# Mutating a helical minibinder against an archaeal Holliday junction resolvase

The starting design was a 76-residue minibinder with no reliably predicted position on its target, an archaeal Holliday junction resolvase.

Target sequence: MGVDYERELKKLLEGDMAQLARMKKTCDAHECAGFEVMESFPFMVIRGAGSFGTDLVALRGELSFPIEVKSSIHPKIYLSQPRLKEQLEMFLEDCIRANTFPIYAFRLKGRKGDPWRVFTIELEGLRYFSRILNRKIPSLRETPGGNYVMEWSQGMPLSDLLREIGRICSSVG

Starting binder: ESMELVIYRAQIRKLKRQLKVLAKTNPDARKLDRKVKKYQKKVKKMKNSKKNKKKGKKYVKELMREYERIEEKIAQ

Backbone model:
């Protein structure tokens, strides 16, 4: 019986109080402050229908983004598959057309504290809040063969991303 | 082909679409549209190398900056 980490992330972003309480149990004060932002500034989150690059879509006013969810017991994941470049090109074109950017969310299994790290792909021409986040979130690292790799320790903690979102949402007063 | 070059081509295509309507009535947008088409051809021919990745990024940044200037003028 596996754990549904997509559901975990969905509920966190929706500001679900029970899910936030469970996540905060092993978190330090800094991490807790980040997750608590979702109590004030939650997203509307929709599950994708198996579309490439989109397990979840997080929606708010001028700030929305698709999310791809990965989980592993190992702190490193290679993103390599047949036709990755073709699929990614089509997906990124959709993101660019919609003035948004992708989030890659890596859940490390068995980790105390904030187990989530986020990554993105660097895009030019984003505006306002999307530009701010796209610049702050570390980009996936491209291998020499043209694939991507995620190392958990190199990602931005989810709690830090949520704190930044809180700053953004508070400034739109 | 590197993913960076794929991204740059996609971003240039976005600008081309955004300029399609504006270029009908705005001379600055018409000039930018011609430059976008020129740079699109250049980036499409690029082979995967560190030099071409830098050049492609520079082209995209230049085009985006020029587009932003046009938007600022319209907003005034």
């Amino acid at each position: 019986m596996g754990v549904d980490y997509e559901r975990e992330l969905k509920k966190l972003l929706e500001g679900d109080m029970a899910q936030l309480a469970r996540m905060k149990k092993t978190c330090d004060a800094h991490e807790c402050a980040g997750f608590e932002v979702m109590e004030s500034f939650p997203f509307m989150v929709i599950r994708g229908a198996g579309s490439f690059g989109t397990d979840l879509v997080a929606l708010r006013g001028e700030l929305s983004f698709p999310i791809e969810v990965k989980s592993s017991i190992h702190p490193k994941i290679y993103l390599s598959q047949p036709r990755l470049k073709e699929q990614l090109e089509m997906f990124l074109e959709d993101c660019i057309r919609a003035n948004t950017f992708p989030i890659y969310a890596f859940r490390l299994k068995g980790r105390k504290g904030d187990p989530w790290r986020v990554f993105t792909i660097e895009l030019e021409g984003l505006r306002y809040f999307s530009r701010i986040l796209n610049r702050k979130i570390p980009s996936l690292r491209e291998t020499p063969g043209g694939n991507y790799v995620m190392e958990w320790s190199q990602g931005m903690p989810l709690s830090d991303l949520l704190r930044e979102i809180g700053r953004i949402c508070s400034s739109v007063g | 082909e590197s993913m960076e070059l794929v991204i740059y081509r996609a971003q240039i295509r976005k600008l081309k679409r955004q300029l399609k309507v504006l270029a009908k009535t705005n001379p600055d947008a018409r000039k930018l549209d011609r430059k976008v088409k020129k740079y699109q051809k250049k980036v499409k021919k690029m082979k995967n190398s560190k030099k071409n990745k830098k050049k492609g990024k520079k082209y995209v940044k230049e085009l985006m900056r020029e587009y932003e200037r046009i938007e600022e003028k319209i907003a005034q």

Nothing here was measured; every structure and outcome is a prediction. Each mutant was built on the current lead and compared with it. Below, residues numbered up to 76 are the binder's, and all higher numbers are the target's.

## 1. E4A+K61R

Glu4 in helix 1 and Lys61 in helix 3 had no assignable contacts. According to the prediction, the mutations made the binder better at holding the target, and both were kept. Ala4 grazed target Glu142, while Arg61 formed salt bridges with Glu122 and Glu124. Removing an acid near Glu142 may have helped, though neither mutation was tested alone.

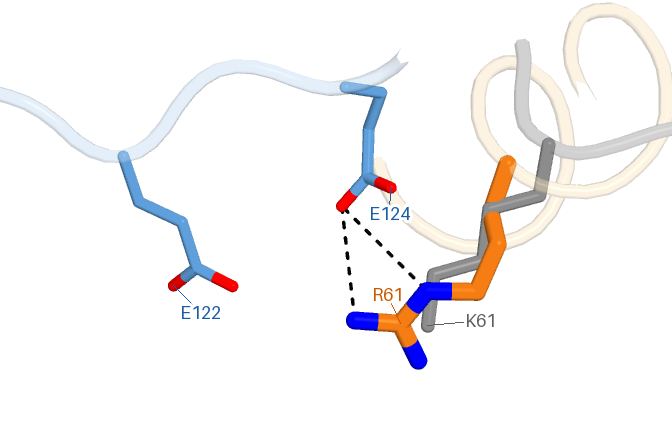
K61R beside target Glu122 and Glu124, with the old side chain gray, the new one orange and target residues blue. Throughout, dashed lines are the polar contacts of just the one model drawn; the description keeps to bonds found in a majority of the models.

## 2. A10L+K14N

In helix 1, Ala10 hardly reached target Glu93 and Ile96, while Lys14 lay against Ile96 and hydrogen-bonded to its backbone and to Asn99. The pair rendered the modelled binder stickier and was carried forward. Leu10 packed against Glu93 and Ile96, probably filling space alanine had left empty. Asn14 kept the Ile96 contacts and traded Asn99 for Arg97.

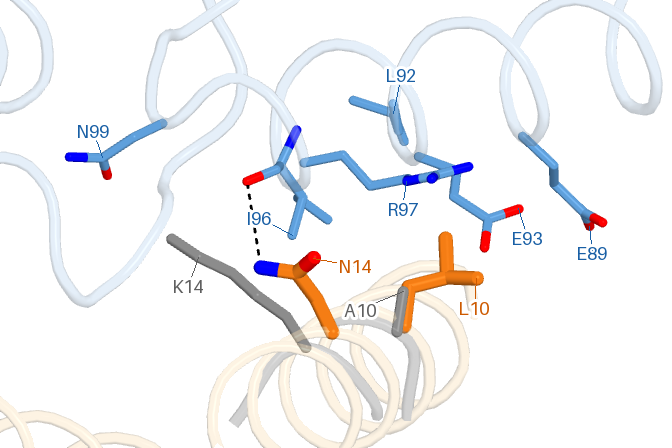
K14N and A10L with target Glu93, Ile96, Arg97 and Asn99.

## 3. Q11Y+E68Q

Gln11 in helix 1 touched target Ile96 and hydrogen-bonded to the Glu124 backbone; Glu68 in helix 3 brushed Arg131. Judged against the current lead, this mutant had diminished predicted binding and was dropped. Tyr11 added packing, but Gln68 had no lasting partner and binder Ser2 lost its bond to Glu142. Those losses may have outweighed the gain.

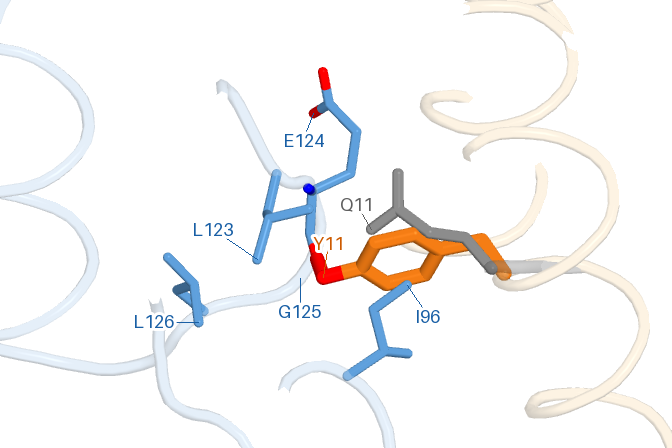
Q11Y with target Ile96, Leu123 and Glu124.

## 4. I7E+L10F

Along helix 1, Ile7 rested on target Leu92, and Leu10 on Glu93 and Ile96. What these mutations did, basically, was reduce predicted binding, so neither was kept. Glu7 hydrogen-bonded to Tyr148 and Phe10 reached Glu89 and Leu92. A charge against nonpolar Leu92 and Ile121 was plausibly costly, as was the ring's bulk.

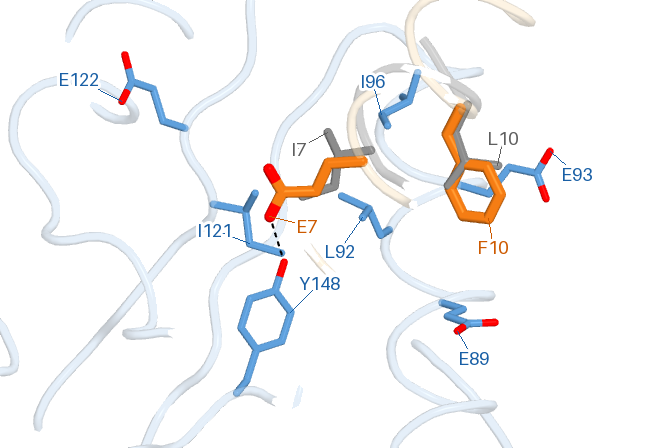
I7E and L10F with target Leu92, Ile96, Ile121 and Tyr148.

## 5. G56A+M64Y

In helix 3, Gly56 had no stable target contact, and Met64 lay on the target loop at Glu124 and Gly125. Introducing the mutations raised computed affinity, giving a new lead. Tyr64 covered the same loop residues, and Ala56 stayed off the interface. The ring may suit the flat surface glycine offers, or alanine may have steadied the helix.

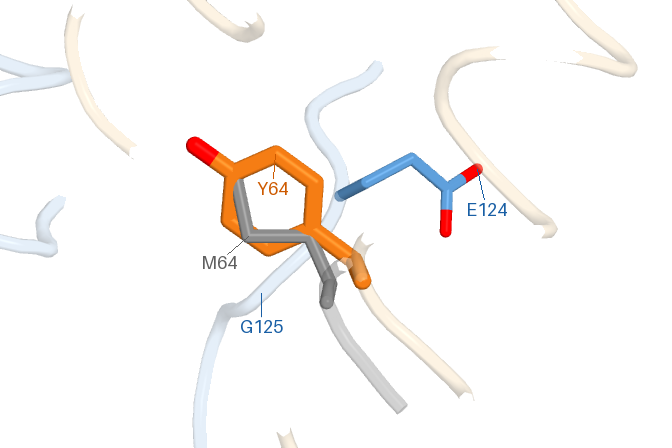
M64Y with target Glu124 and Gly125.

## 6. L10K+Y64E

Leu10 contacted target Glu93 and Ile96; Tyr64 covered Glu124 and Gly125. The prediction had this mutant holding the target far worse, and it was discarded. Lys10 gained a salt bridge to Glu93, but Glu64 put an acid against Glu124. Both sites apparently preferred uncharged packing.

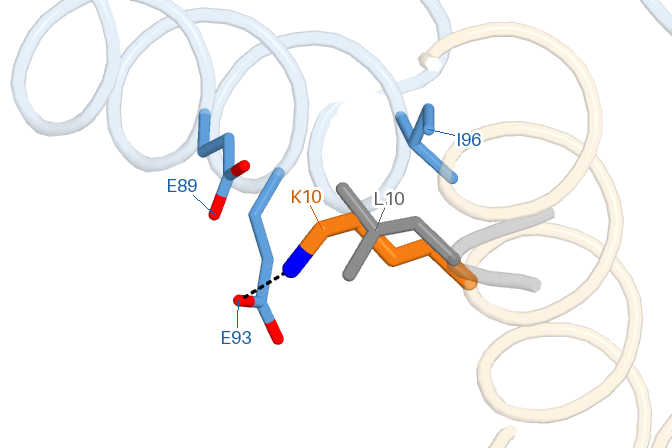
L10K with target Glu89, Glu93 and Ile96.

## 7. M3N+I7F

Met3, early in helix 1, nestled against target Leu88, Glu89 and Tyr148, its backbone bonding to Glu142 and Gly146. Ile7 touched Leu92, Ile121 and Tyr148. In the model, the mutations rendered the binder far less sticky and were rejected. Asn3 still made hydrogen bonds but lost Leu88 and Glu89, while Phe7 kept isoleucine's partners. Lost methionine packing, crowding by the ring, or both could be responsible.

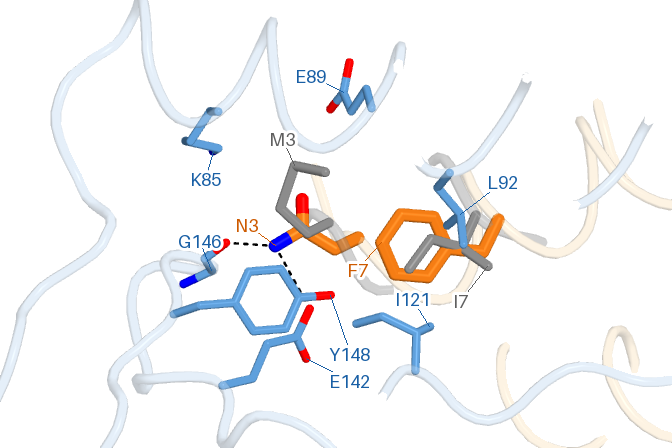
M3N and I7F with target Leu92, Ile121, Glu142, Gly146 and Tyr148.

## 8. R13K+N14M

Arg13 in helix 1 formed a salt bridge with target Glu93, and Asn14 leaned on Ile96. Relative to the current lead, predicted binding was greatly diminished, so the lead stood. Lys13 scarcely reached Glu93, and although Met14 spread across Glu93, Ile96 and Arg97, binder Leu10 lost Ile96. The broken bridge and disturbed packing were both likely costs.

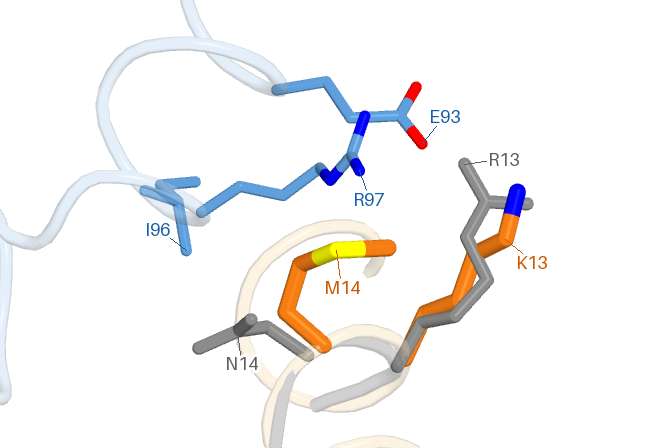
N14M and R13K with target Glu93, Ile96 and Arg97.

## 9. S2V+L10A

Ser2, in the N-terminal loop, hydrogen-bonded to target Glu142; Leu10 sat on Glu93 and Ile96. The net effect was to cut predicted binding sharply, and the mutant was dropped. Val2 and Ala10 only skimmed those partners, presumably because valine lacks a hydroxyl and alanine lacks reach.

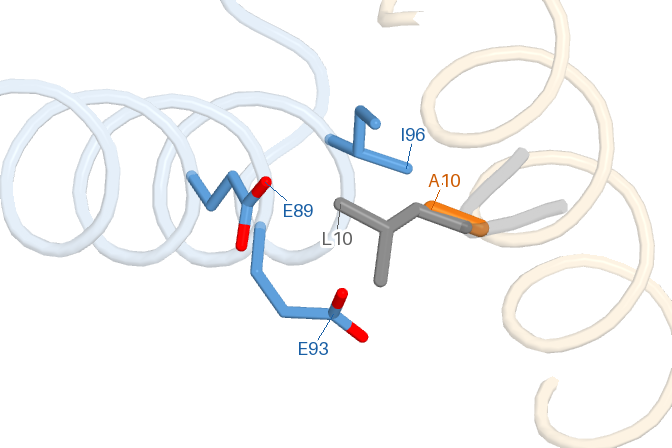
L10A with target Glu89, Glu93 and Ile96.

## 10. I7T+Q18L

Ile7 packed against target Leu92, Ile121 and Tyr148, whereas Gln18, further along helix 1, had no regular partner. Introducing this pair raised predicted affinity, and both were kept. Thr7 touched the patch only lightly, Leu18 stayed clear, and binder loop residue Asn48 gained a hydrogen bond to the Pro144 backbone. A smaller residue 7 may have let the binder settle, but the contacts gave no clear explanation.

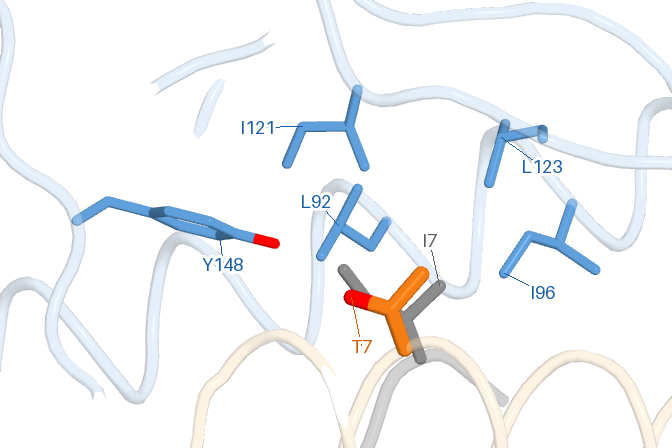
I7T with target Leu92, Ile96, Ile121, Leu123 and Tyr148.

## 11. V6F+N14D+E68D

Val6 in helix 1 touched target Glu89, Asn14 touched Ile96, and Glu68 now formed a salt bridge with Arg131. By the prediction, these mutations made the binder much worse at holding on, and none survived. Phe6 and Asp14 kept the same partners, but Asp68 switched to Arg127, and the Asn48–Pro144 and Arg61–Glu122 links disappeared. The shorter acid may have disturbed helix 3, though any of the mutations could have contributed.

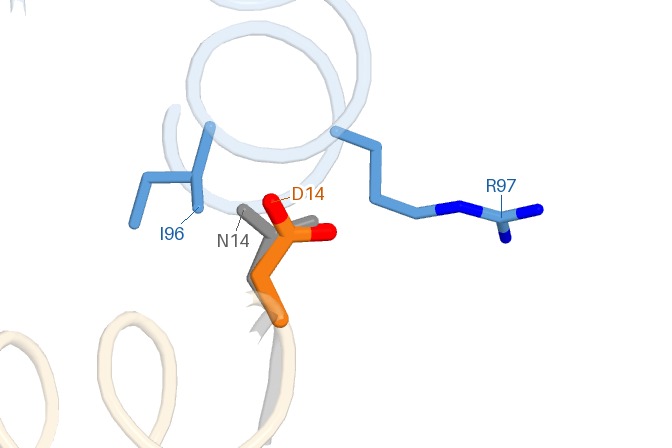
N14D with target Ile96 and Arg97.

## 12. V36T+K37T

Val36 and Lys37 in helix 2 made no persistent target contact. The mutations left the modelled binder about as sticky as before and were not adopted. Neither threonine engaged the target, which probably explains the tie.

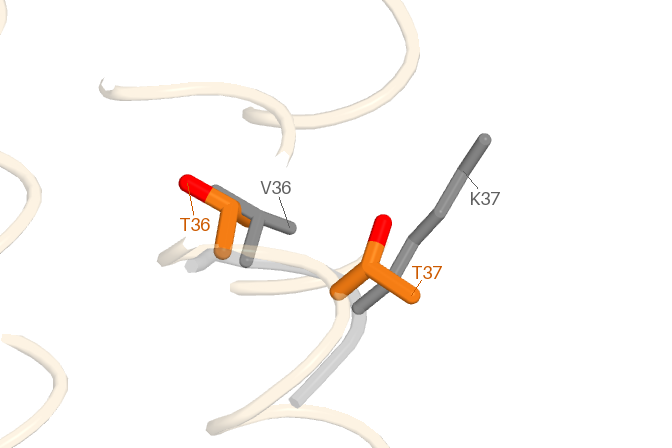
V36T and K37T, with no target residue close enough to draw.

## 13. K42E+I74L

Lys42 in helix 2 and Ile74 in helix 3 lacked steady target partners. Judged against the current lead, the pair conferred essentially no change in predicted binding and was left behind. Both new residues stayed off the interface, and a new bond from binder Arg17 to the Arg97 backbone brought no evident benefit.

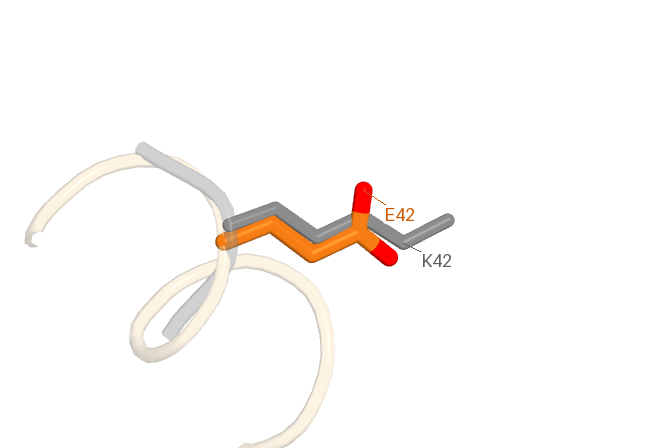
K42E, with no target residue close enough to draw.

## 14. R13M+Y64K

Arg13 paired with target Glu93, and Tyr64 lay over Glu124 and Gly125. What the mutations did was reduce computed binding, so the lead stayed. Met13 only grazed Glu93; Lys64 bridged to Glu122 but approached positively charged Arg135. The binder shifted and its N-terminal hydrogen bonds to Glu142 broke, probably compounding the loss of the Glu93 bridge.

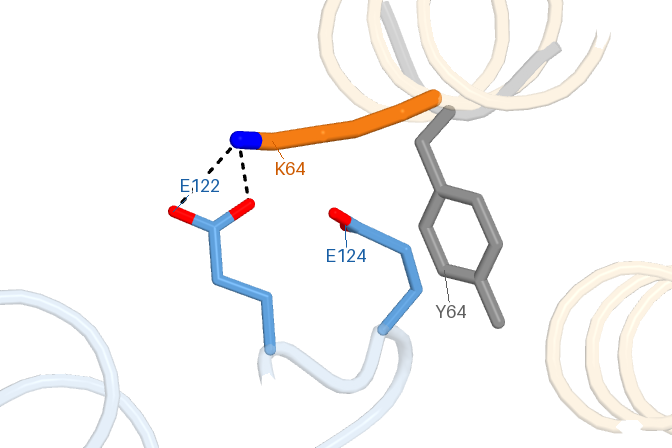
Y64K with target Glu122 and Glu124, the old binder laid onto the new pose.

## 15. A4F+N14K

Ala4 bonded through its backbone to target Glu142, and Asn14 rested on Ile96. Introducing these mutations lowered predicted affinity steeply, and both were discarded. Lys14 reached Asn99, but Phe4 lay against Glu142 without the backbone bond, and Asn48 lost Pro144. The ring may have been too bulky there.

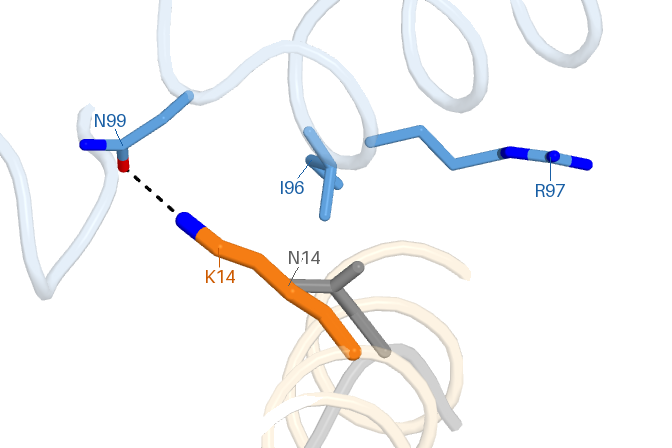
N14K with target Ile96, Arg97 and Asn99.

## 16. A4L+R17E

Ala4 had its backbone bond to target Glu142, while Arg17 in helix 1 sat near the like charge of Arg97. According to the prediction, the mutant held the target about equally well, leaving the lead unchanged. Leu4 kept the bond and added packing, and Glu17 found no partner. The contacts did not explain why these apparent gains yielded so little.

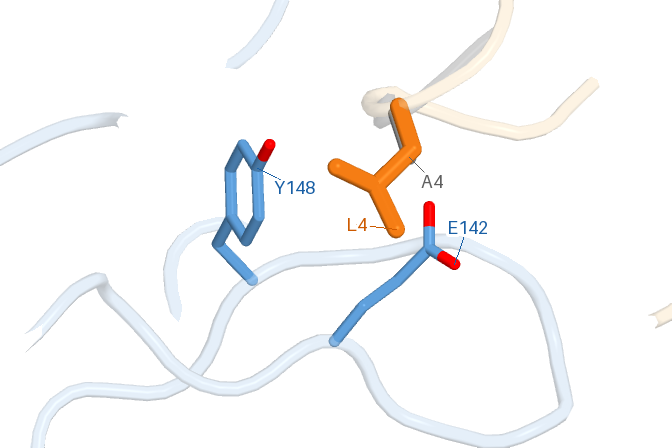
A4L with target Glu142 and Tyr148.

## 17. A4V+T7V+R61K

Ala4 bonded to target Glu142, Thr7 skimmed the patch around Ile121, and Arg61 bridged Glu122 and Glu124. In the model, the mutations rendered the binder stickier, and all were kept. Val4 retained the bond and packed against Glu142, Val7 met Ile121, and Leu10 extended to Glu89 and Leu92. Lys61 touched Glu124 without the salt bridges, suggesting that snugger helix 1 packing outweighed their loss.

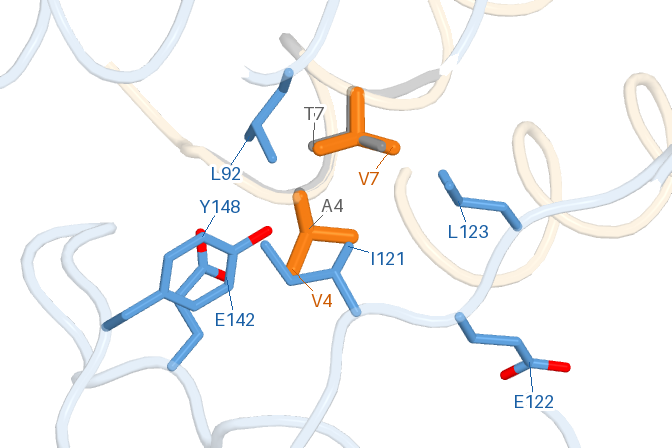
T7V and A4V with target Leu92, Ile121, Glu142 and Tyr148.

## The final design and what this target wants

Mutant 17 was the best overall, predicted to bind far better than the start. It carried E4V+I7V+A10L+K14N+Q18L+G56A+M64Y, with position 61 back at lysine.

Final binder: ESMVLVVYRLQIRNLKRLLKVLAKTNPDARKLDRKVKKYQKKVKKMKNSKKNKKKAKKYVKELYREYERIEEKIAQ

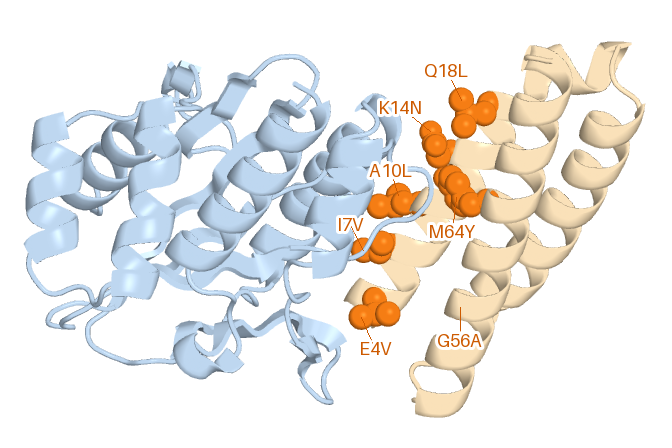
The final complex, target pale blue and binder pale orange, with side chains that differ from the start as orange spheres.

Since mutations always came in groups, single-position preferences are inferences. The predictions favored a nonpolar stripe along helix 1: methionine at 3 against target Leu88 and Tyr148, compact residues such as valine at 4 and 7, and leucine at 10 over Leu92 and Ile96. Around it, they favored Ser2 bonding to Glu142, Gln11 bonding to the Glu124 backbone, Arg13 pairing with Glu93, and Asn14 on Ile96.

On helix 3, they favored tyrosine at 64 over target Glu124 and Gly125, and glutamate at 68 for Arg131. Binder Lys53 and Lys57, never varied, supplied salt bridges to Glu142 and Glu122. The helix 2 positions tested mattered little.

The predictions argued against aromatic rings at 4, 7 or 10, charges at 7, 10 or 64, and giving up either the hydrogen bonds to Glu142 or the salt bridge to Glu93.